The binder covers a mostly helical surface of an ArsR family transcriptional regulator from Sorangium cellulosum, where a leucine-rich hydrophobic patch is bordered by loops and charged side chains. The binder is a 125-residue nanobody that reaches this surface with its three binding loops, CDR1, CDR2 and CDR3.

Target sequence: MLNHMVQCSSARLDASFAALSDATRRGVLEQLGRADASITDLAERFHMTLTGMKKHVGVLERAGLVTTEKVGRVRTCKLGPRGLDEETAWIERYRQLWAARFDELDKVIEELKRKENVDGRK

Starting nanobody: QVQLVESGGGSVQAGGSLRLSCAASGNIDSIRYMGWFRQGPGKEREGVASILTRYGYTYYTDSVKGRFTISQDNAKNTIYLQMNSLKPEDTAMYFCAGSRLFFFGEIAERYFVYWGRGTQVTVSS

Modelled complex:
Amino acid sequence: MLNHMVQCSSARLDASFAALSDATRRGVLEQLGRADASITDLAERFHMTLTGMKKHVGVLERAGLVTTEKVGRVRTCKLGPRGLDEETAWIERYRQLWAARFDELDKVIEELKRKENVDGRK
Amino acid sequence: QVQLVESGGGSVQAGGSLRLSCAASGNIDSIRYMGWFRQGPGKEREGVASILTRYGYTYYTDSVKGRFTISQDNAKNTIYLQMNSLKPEDTAMYFCAGSRLFFFGEIAERYFVYWGRGTQVTVSS
Repeated sequence: MLNHMVQCSSARLDASFAALSDATRRGVLEQLGRADASITDLAERFHMTLTGMKKHVGVLERAGLVTTEKVGRVRTCKLGPRGLDEETAWIERYRQLWAARFDELDKVIEELKRKENVDGRK
Repeated sequence: QVQLVESGGGSVQAGGSLRLSCAASGNIDSIRYMGWFRQGPGKEREGVASILTRYGYTYYTDSVKGRFTISQDNAKNTIYLQMNSLKPEDTAMYFCAGSRLFFFGEIAERYFVYWGRGTQVTVSS
């Protein structure tokens, strides 16, 4: 099979999922999906030290999920240009396979429910 | 900066069909995820269907699966909602919405930052 979806860079996908394995980093991405923010603003919002937030942002930036730029004295964080597209595609391949199997299972379950008889004819 | 304009709403009898359109314009490069929400009389706004625009993956709330189909025409920067087998319960104001971040199929209002003004769909019995 030509495509094993998103297999063009295993190292990139590994870095992305490692970055996403942390609840704070997922929350940072959600916040940046709503609006760009400074690292200071993120630290305040997530109730952590500036040093702690810089570490999280660094992990996200190395994975390509976030970019930072200096605007005056302030370092602003933004969503990376590719978003979560590759990660989503990888997960979606399996989700669609499982959805089709669940649809078939639902049909079997409904058929079994229709055949069930609780009226005590036995 | 981003403008979403819905069209195609109207009145139909139960069992009928309607096709909604939503054209996007302006600085749309940041939109990753587009979808439809609806708000019925006295109800909270709920997600209906969405599409991951780059890859075309589609997602639906359970109450519309098998009846509604979301699709897109990237050349026109437009998404569609084909609504078949309409029920009175589908009566609502339908809103087009856009998001900068896709969170794995979740059709949650908190992720959508761009909104249209809505188009009314009324289904009579």

Residues are numbered sequentially along each chain, not by an antibody convention. Every structure and every change in binding described here is computed, and none is measured. A script chooses the edits and applies them to the current lead, which is initially the starting nanobody.

## Trial 1

The edits are Y57→M in CDR2, with L101→P and F103→M in CDR3. Y57 rests against target A89 and E92, L101 sits among target L29, L79 and L84, and F103 touches target E30. Versus the current lead, the variant is predicted to be the weaker binder. It cannot be placed reliably on the target. Proline may distort CDR3 at the leucine patch, but the three effects cannot be separated.

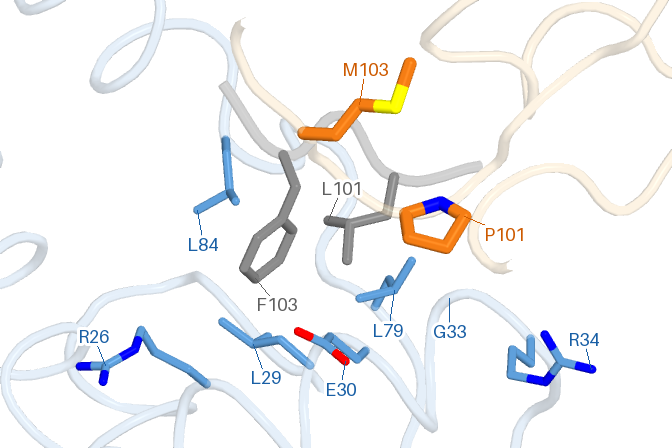
L101→P and F103→M, overlaid on the earlier pose near target L29, E30, L79 and L84, with old side chains gray, new ones orange and target residues blue. Each close-up shows one of several predicted models, with close polar atoms joined by dashes; the discussion ignores those that don't recur across predictions.

## Trial 2

This trial combines R54→Y and T58→I in CDR2 with Y111→H in CDR3. R54 lies against target D85, T58 grazes target R95, and Y111 contacts target E30. In simulations of the complex, the variant is predicted to bind less favorably than the current lead. Its binding geometry is uncertain, so the contacts cannot say which edit is responsible.

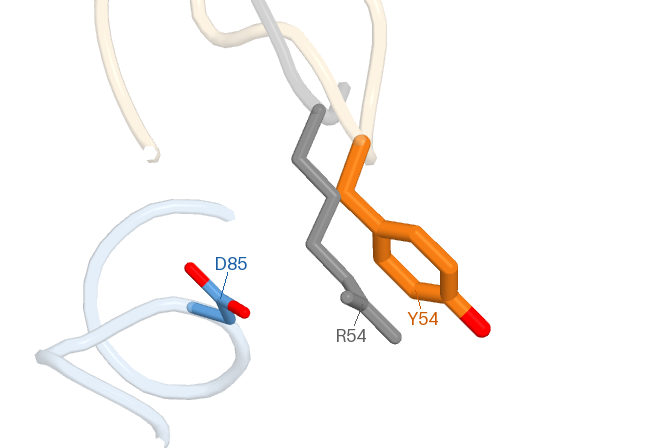
R54→Y beside target D85.

## Trial 3

The single edit is R32→K in CDR1. The arginine hydrogen-bonds to the backbone of target P81, leans on target R82 and forms a salt bridge with target D85. As modelled, the variant looks like a worse binder than the current lead. No dependable pose emerges. Lysine keeps the charge but lacks arginine's broad, flat group of hydrogen-bond donors, which may matter in this sequence background.

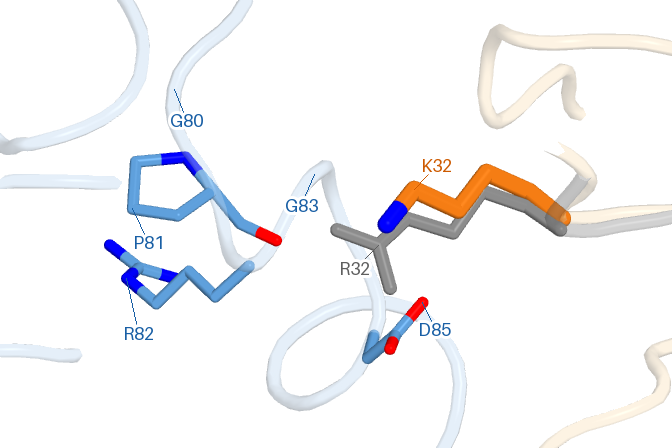
R32→K, overlaid on the earlier pose near target P81, R82 and D85.

## Trial 4

F102→H changes a CDR3 ring that rests on target T88. Versus the current lead, the variant is predicted to be the stronger binder, and the edit is carried forward. H102 keeps the contact with T88, while binder Y55 loses its contact with target A89. A smaller, more polar ring may be a better neighbor for the threonine hydroxyl, although no new hydrogen bond appears.

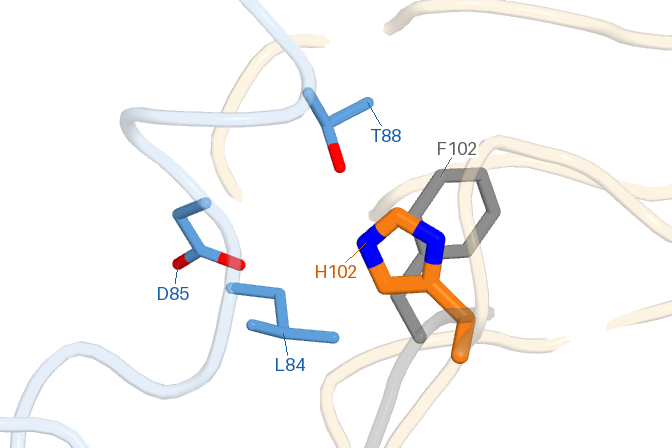
F102→H with target L84, D85 and T88.

## Trial 5

D29→S removes a negative charge from a CDR1 position that has no lasting contact with the target. The variant's computed binding is about as favorable as that of the current lead, which stays in place. Serine makes no lasting contact either, which probably explains the indifference.

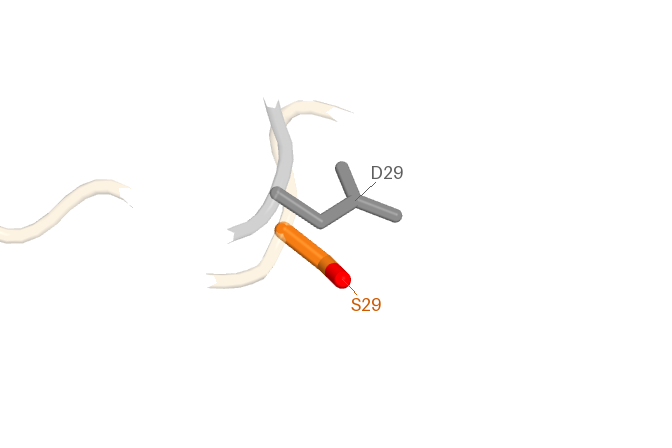
D29→S, with no target residue near enough to draw.

## Trial 6

F112→Y adds a hydroxyl to a CDR3 ring that does not consistently touch the target. The modelled variant looks like a worse binder than the current lead. Its position on the target is unresolved, and direct contacts do not explain the loss. An effect on the shape of CDR3 is possible.

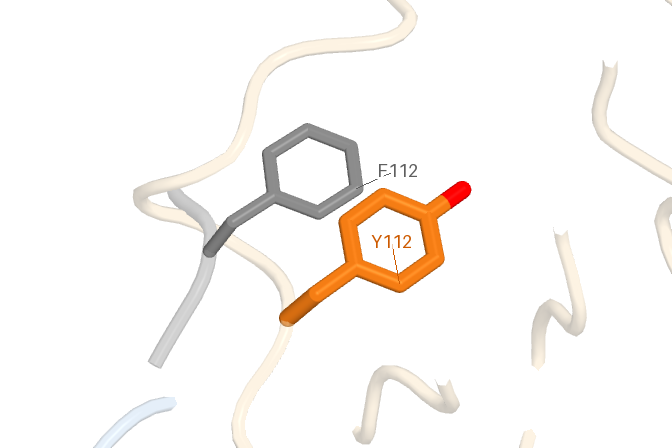
F112→Y, with no target residue within drawing range.

## Trial 7

R32→K in CDR1 comes with S99→A and L101→I in CDR3. R32 bonds to the backbone of target P81 and pairs with target D85, S99 has no regular target partner, and L101 touches target L29 and L79. Versus the current lead, the variant is expected to bind more strongly, and all three edits are kept.

K32 retains the backbone hydrogen bond but gives up the salt bridge. I101 meets the same leucines, and A99 stays out of contact, so the contacts do not explain the gain. R32→K alone was unfavorable in trial 3, which suggests that its companions, or the H102 now present, offset or alter its effect.

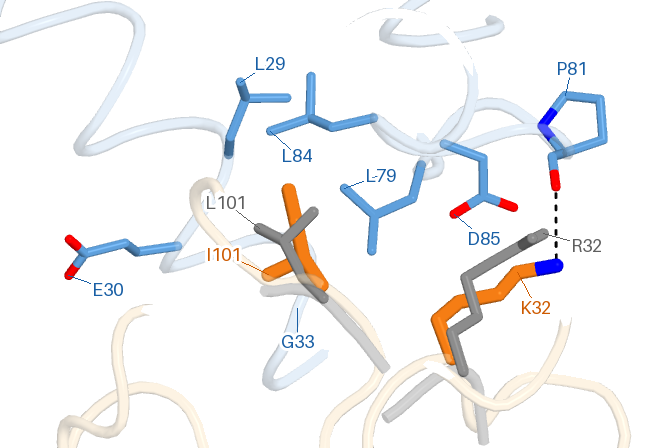
L101→I and R32→K with target L29, L79, P81 and D85.

## Trial 8

The edits are K32→R in CDR1, Y59→I in CDR2 and Y111→M in CDR3. K32 bonds to the backbone of target P81, Y59 touches and hydrogen-bonds to target E92, and Y111 lies against target E30. In simulations, the variant is predicted to bind far less favorably than the current lead.

R32 regains the salt bridge with target D85, and M111 still touches E30. I59 stays against E92 but has no hydroxyl to bond with it. Elsewhere, binder I101 trades target L29 for L84 and binder Y33 picks up target T88, while binder H102 and F104 lose target T88 and L20, respectively. Binder R110 also comes close to the like-charged target R34. The lost hydrogen bond, shifted packing and repulsion plausibly outweigh the restored salt bridge, though no single edit can be blamed.

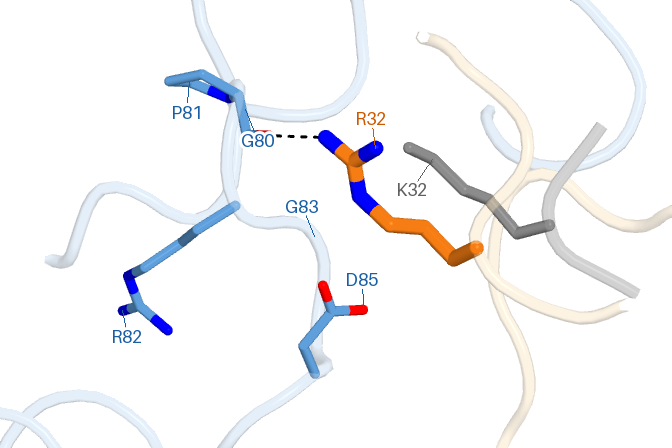
K32→R near target P81, R82 and D85.

## Trial 9

Y33→A trims a CDR1 ring that has no stable target contact down to a methyl group. As modelled, the variant looks like a better binder than the current lead, and it takes over. A33 has no stable contact either, but binder Y55 now reaches target E86. Removing bulk may let neighboring CDR2 settle against the target helix.

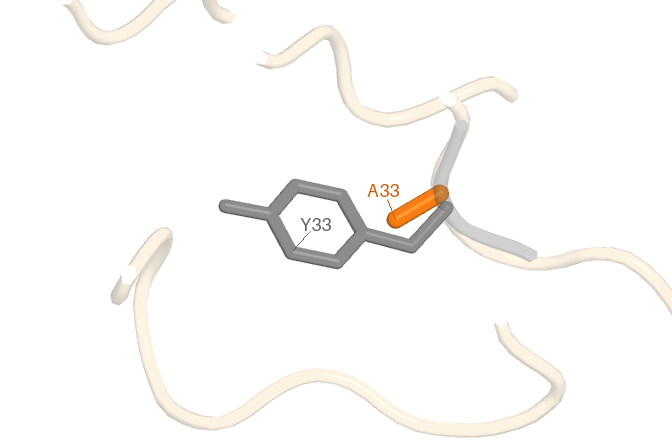
Y33→A, with no target residue close enough to show.

## Trial 10

R100→F replaces a CDR3 arginine that hydrogen-bonds to the backbone of target L32 and G33, rests on G33 and forms a salt bridge with target D36. Versus the current lead, the variant is predicted to be much the weaker binder. It has no trustworthy pose. Phenylalanine offers neither a charge nor side-chain hydrogen-bond donors, so a polar anchor is probably lost.

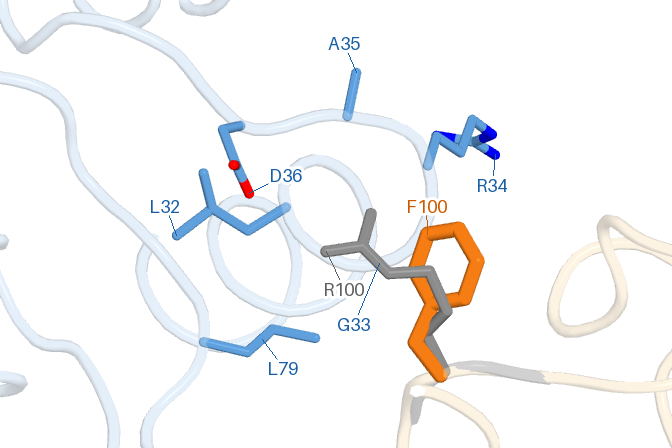
R100→F, overlaid on the earlier pose near target L32, G33 and D36.

## Trial 11

D29→S returns in a CDR1 that now carries K32 and A33. Binder D29 still has no persistent target partner. In simulations, the variant is predicted to bind about as well as the current lead, and the edit is not kept. Serine again finds no partner, suggesting that this charge contributes little in either background.

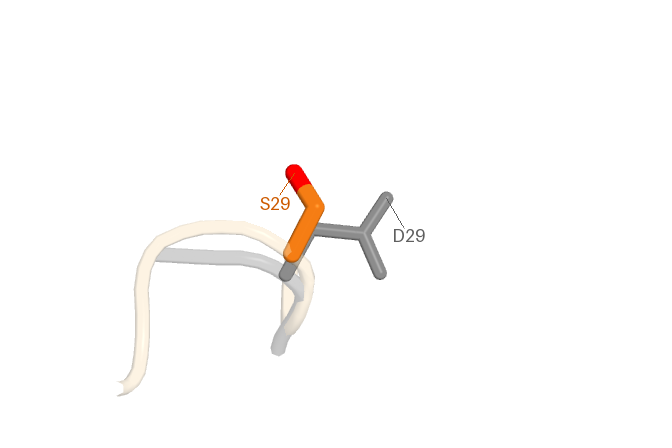
D29→S, with no target residue in drawing range.

## Trial 12

R100→H changes the CDR3 arginine that holds target D36 and the backbone of target L32 and G33. The computed variant looks like a far worse binder than the current lead. Its placement is uncertain. Histidine can form hydrogen bonds, but it is shorter and mostly neutral, so polarity alone seems insufficient here.

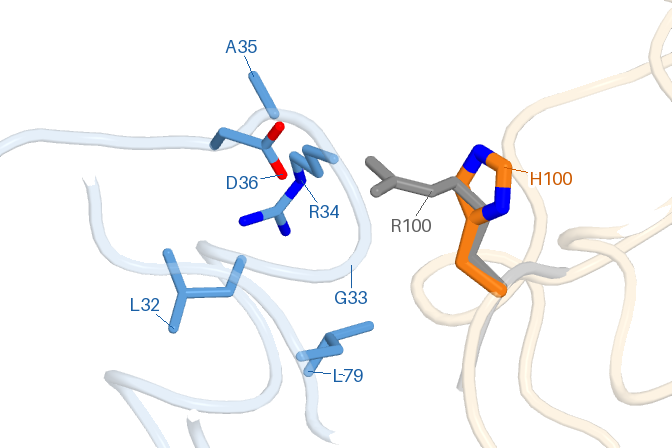
R100→H, superimposed on the earlier pose beside target L32, G33 and D36.

## Trial 13

F104→L alters a CDR3 ring that nestles among target L20, E87, T88 and I91. Versus the current lead, the variant is expected to be the weaker binder. Of the ring's partners, L104 keeps only I91. Binder F103 also loses target L29, although binder I101 gains target L84. Leucine is hydrophobic, but apparently too small to span the surface that the ring covers.

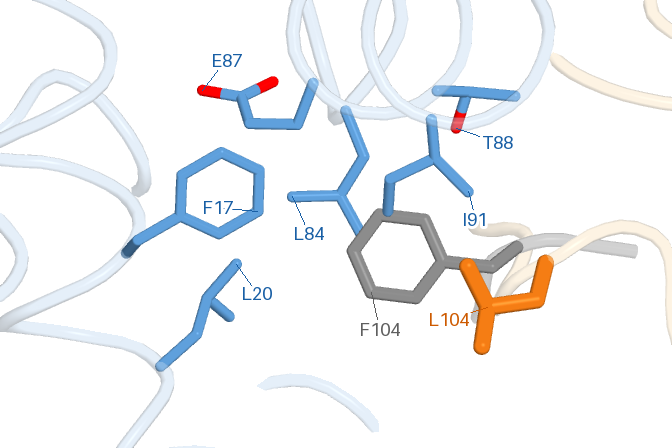
F104→L among target L20, E87, T88 and I91.

## Trial 14

R100→W puts a large aromatic side chain where the CDR3 arginine engages target L32, G33 and D36. In simulations of the complex, the variant is predicted to bind far less favorably than the current lead. No reliable arrangement is found. Like phenylalanine and histidine, tryptophan cannot reproduce arginine's combination of flexible reach, charge and multiple donors, which is the likely common cause.

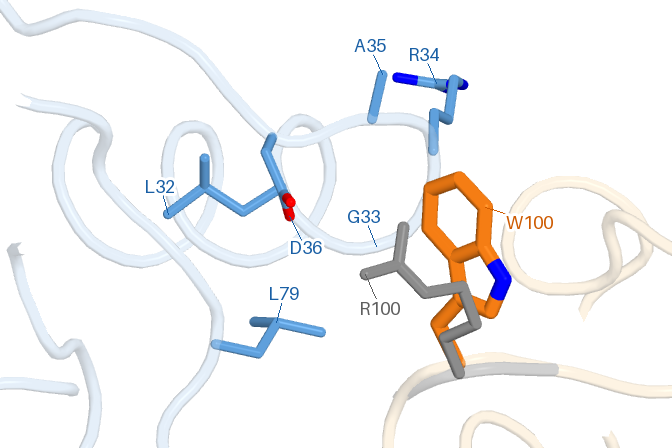
R100→W, laid over the earlier pose near target L32, G33 and D36.

## Trial 15

The edits are K32→W in CDR1, Y59→Q in CDR2 and F104→K in CDR3. K32 bonds to the backbone of target P81, Y59 bonds to target E92, and F104 covers target L20, E87, T88 and I91. The modelled variant looks like a much worse binder than the current lead. Its contacts cannot be read with confidence. Placing a charge beside L20 and I91 could be costly, as could disturbing either hydrogen bond, but none of these effects is isolated.

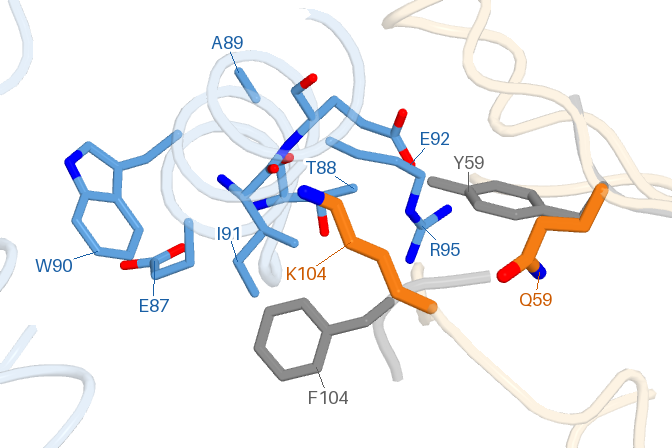
F104→K and Y59→Q, overlaid on the earlier pose near target E87, T88, I91 and E92.

## Trial 16

R54→E and Y55→T in CDR2 accompany F104→M in CDR3. R54 touches target D85, Y55 lies along target D85, E86 and A89 with a hydrogen bond to E86, and F104 contacts target L20, E87, T88 and I91. Versus the current lead, the variant is expected to bind far more weakly. It settles into no convincing pose. A new negative charge near an acidic helix and the removal of two aromatic rings may all contribute.

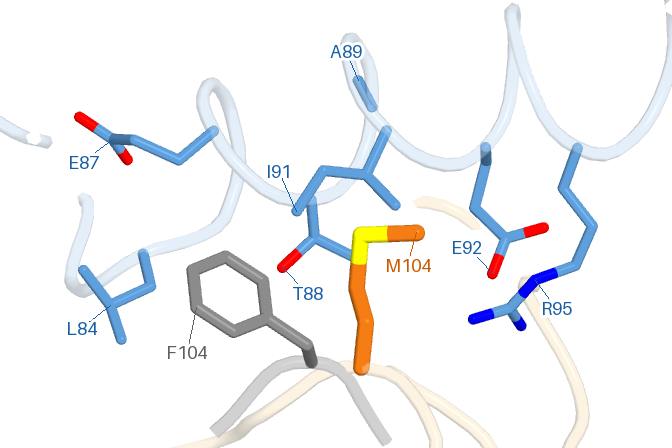
F104→M, superimposed on the earlier pose near target E87, T88 and I91.

## The resulting design

The overall best is the lead from trial 9, carrying R32→K, Y33→A, S99→A, L101→I and F102→H. It is predicted to bind far better than the starting nanobody, with moderate confidence in the modelled interface.

Final nanobody: QVQLVESGGGSVQAGGSLRLSCAASGNIDSIKAMGWFRQGPGKEREGVASILTRYGYTYYTDSVKGRFTISQDNAKNTIYLQMNSLKPEDTAMYFCAGARIHFFGEIAERYFVYWGRGTQVTVSS

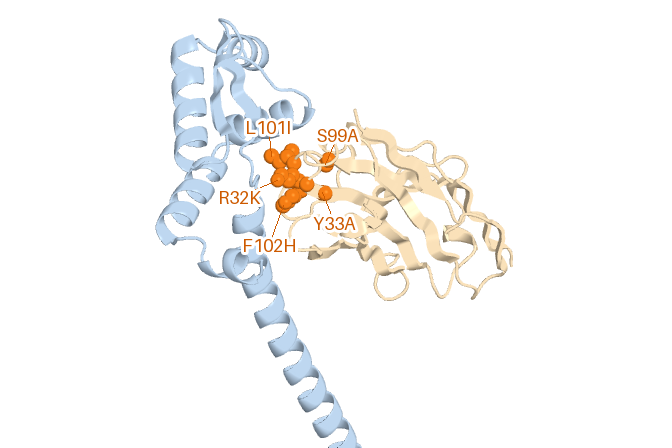
The whole final complex, with the target pale blue, the binder pale orange and the side chains that differ from the start as orange spheres.

## What this target wants

The predictions favor a CDR3 that pairs a charged anchor with hydrophobic packing. The clearest preference is for arginine at binder position 100, facing target D36 and the nearby backbone. Binder I101 and F103 cover the leucine patch, and position 104 does better with phenylalanine than leucine against target L20 and I91. At binder position 102, histidine is preferred to phenylalanine beside target T88. Binder R110 and Y111 meet target E30, the arginine through a salt bridge.

In CDR2, the favored design keeps Y55, Y57 and Y59 along the acidic helix, with hydrogen bonds to target E86 and E92, though these tyrosines are only tested alongside other edits. In CDR1, the predictions favor alanine over tyrosine at position 33 and retain a basic donor at 32 for the backbone of target P81. The choice of lysine or arginine there may depend on the surrounding sequence, while aspartate and serine serve about equally at 29.

The predictions argue against aromatic replacements for binder R100, shrinking F104 to leucine and adding a hydroxyl to F112. More tentatively, because the evidence comes from combined edits, they disfavor proline at binder position 101, a charge at 104, an acid at 54 and loss of the hydrogen bond from Y59.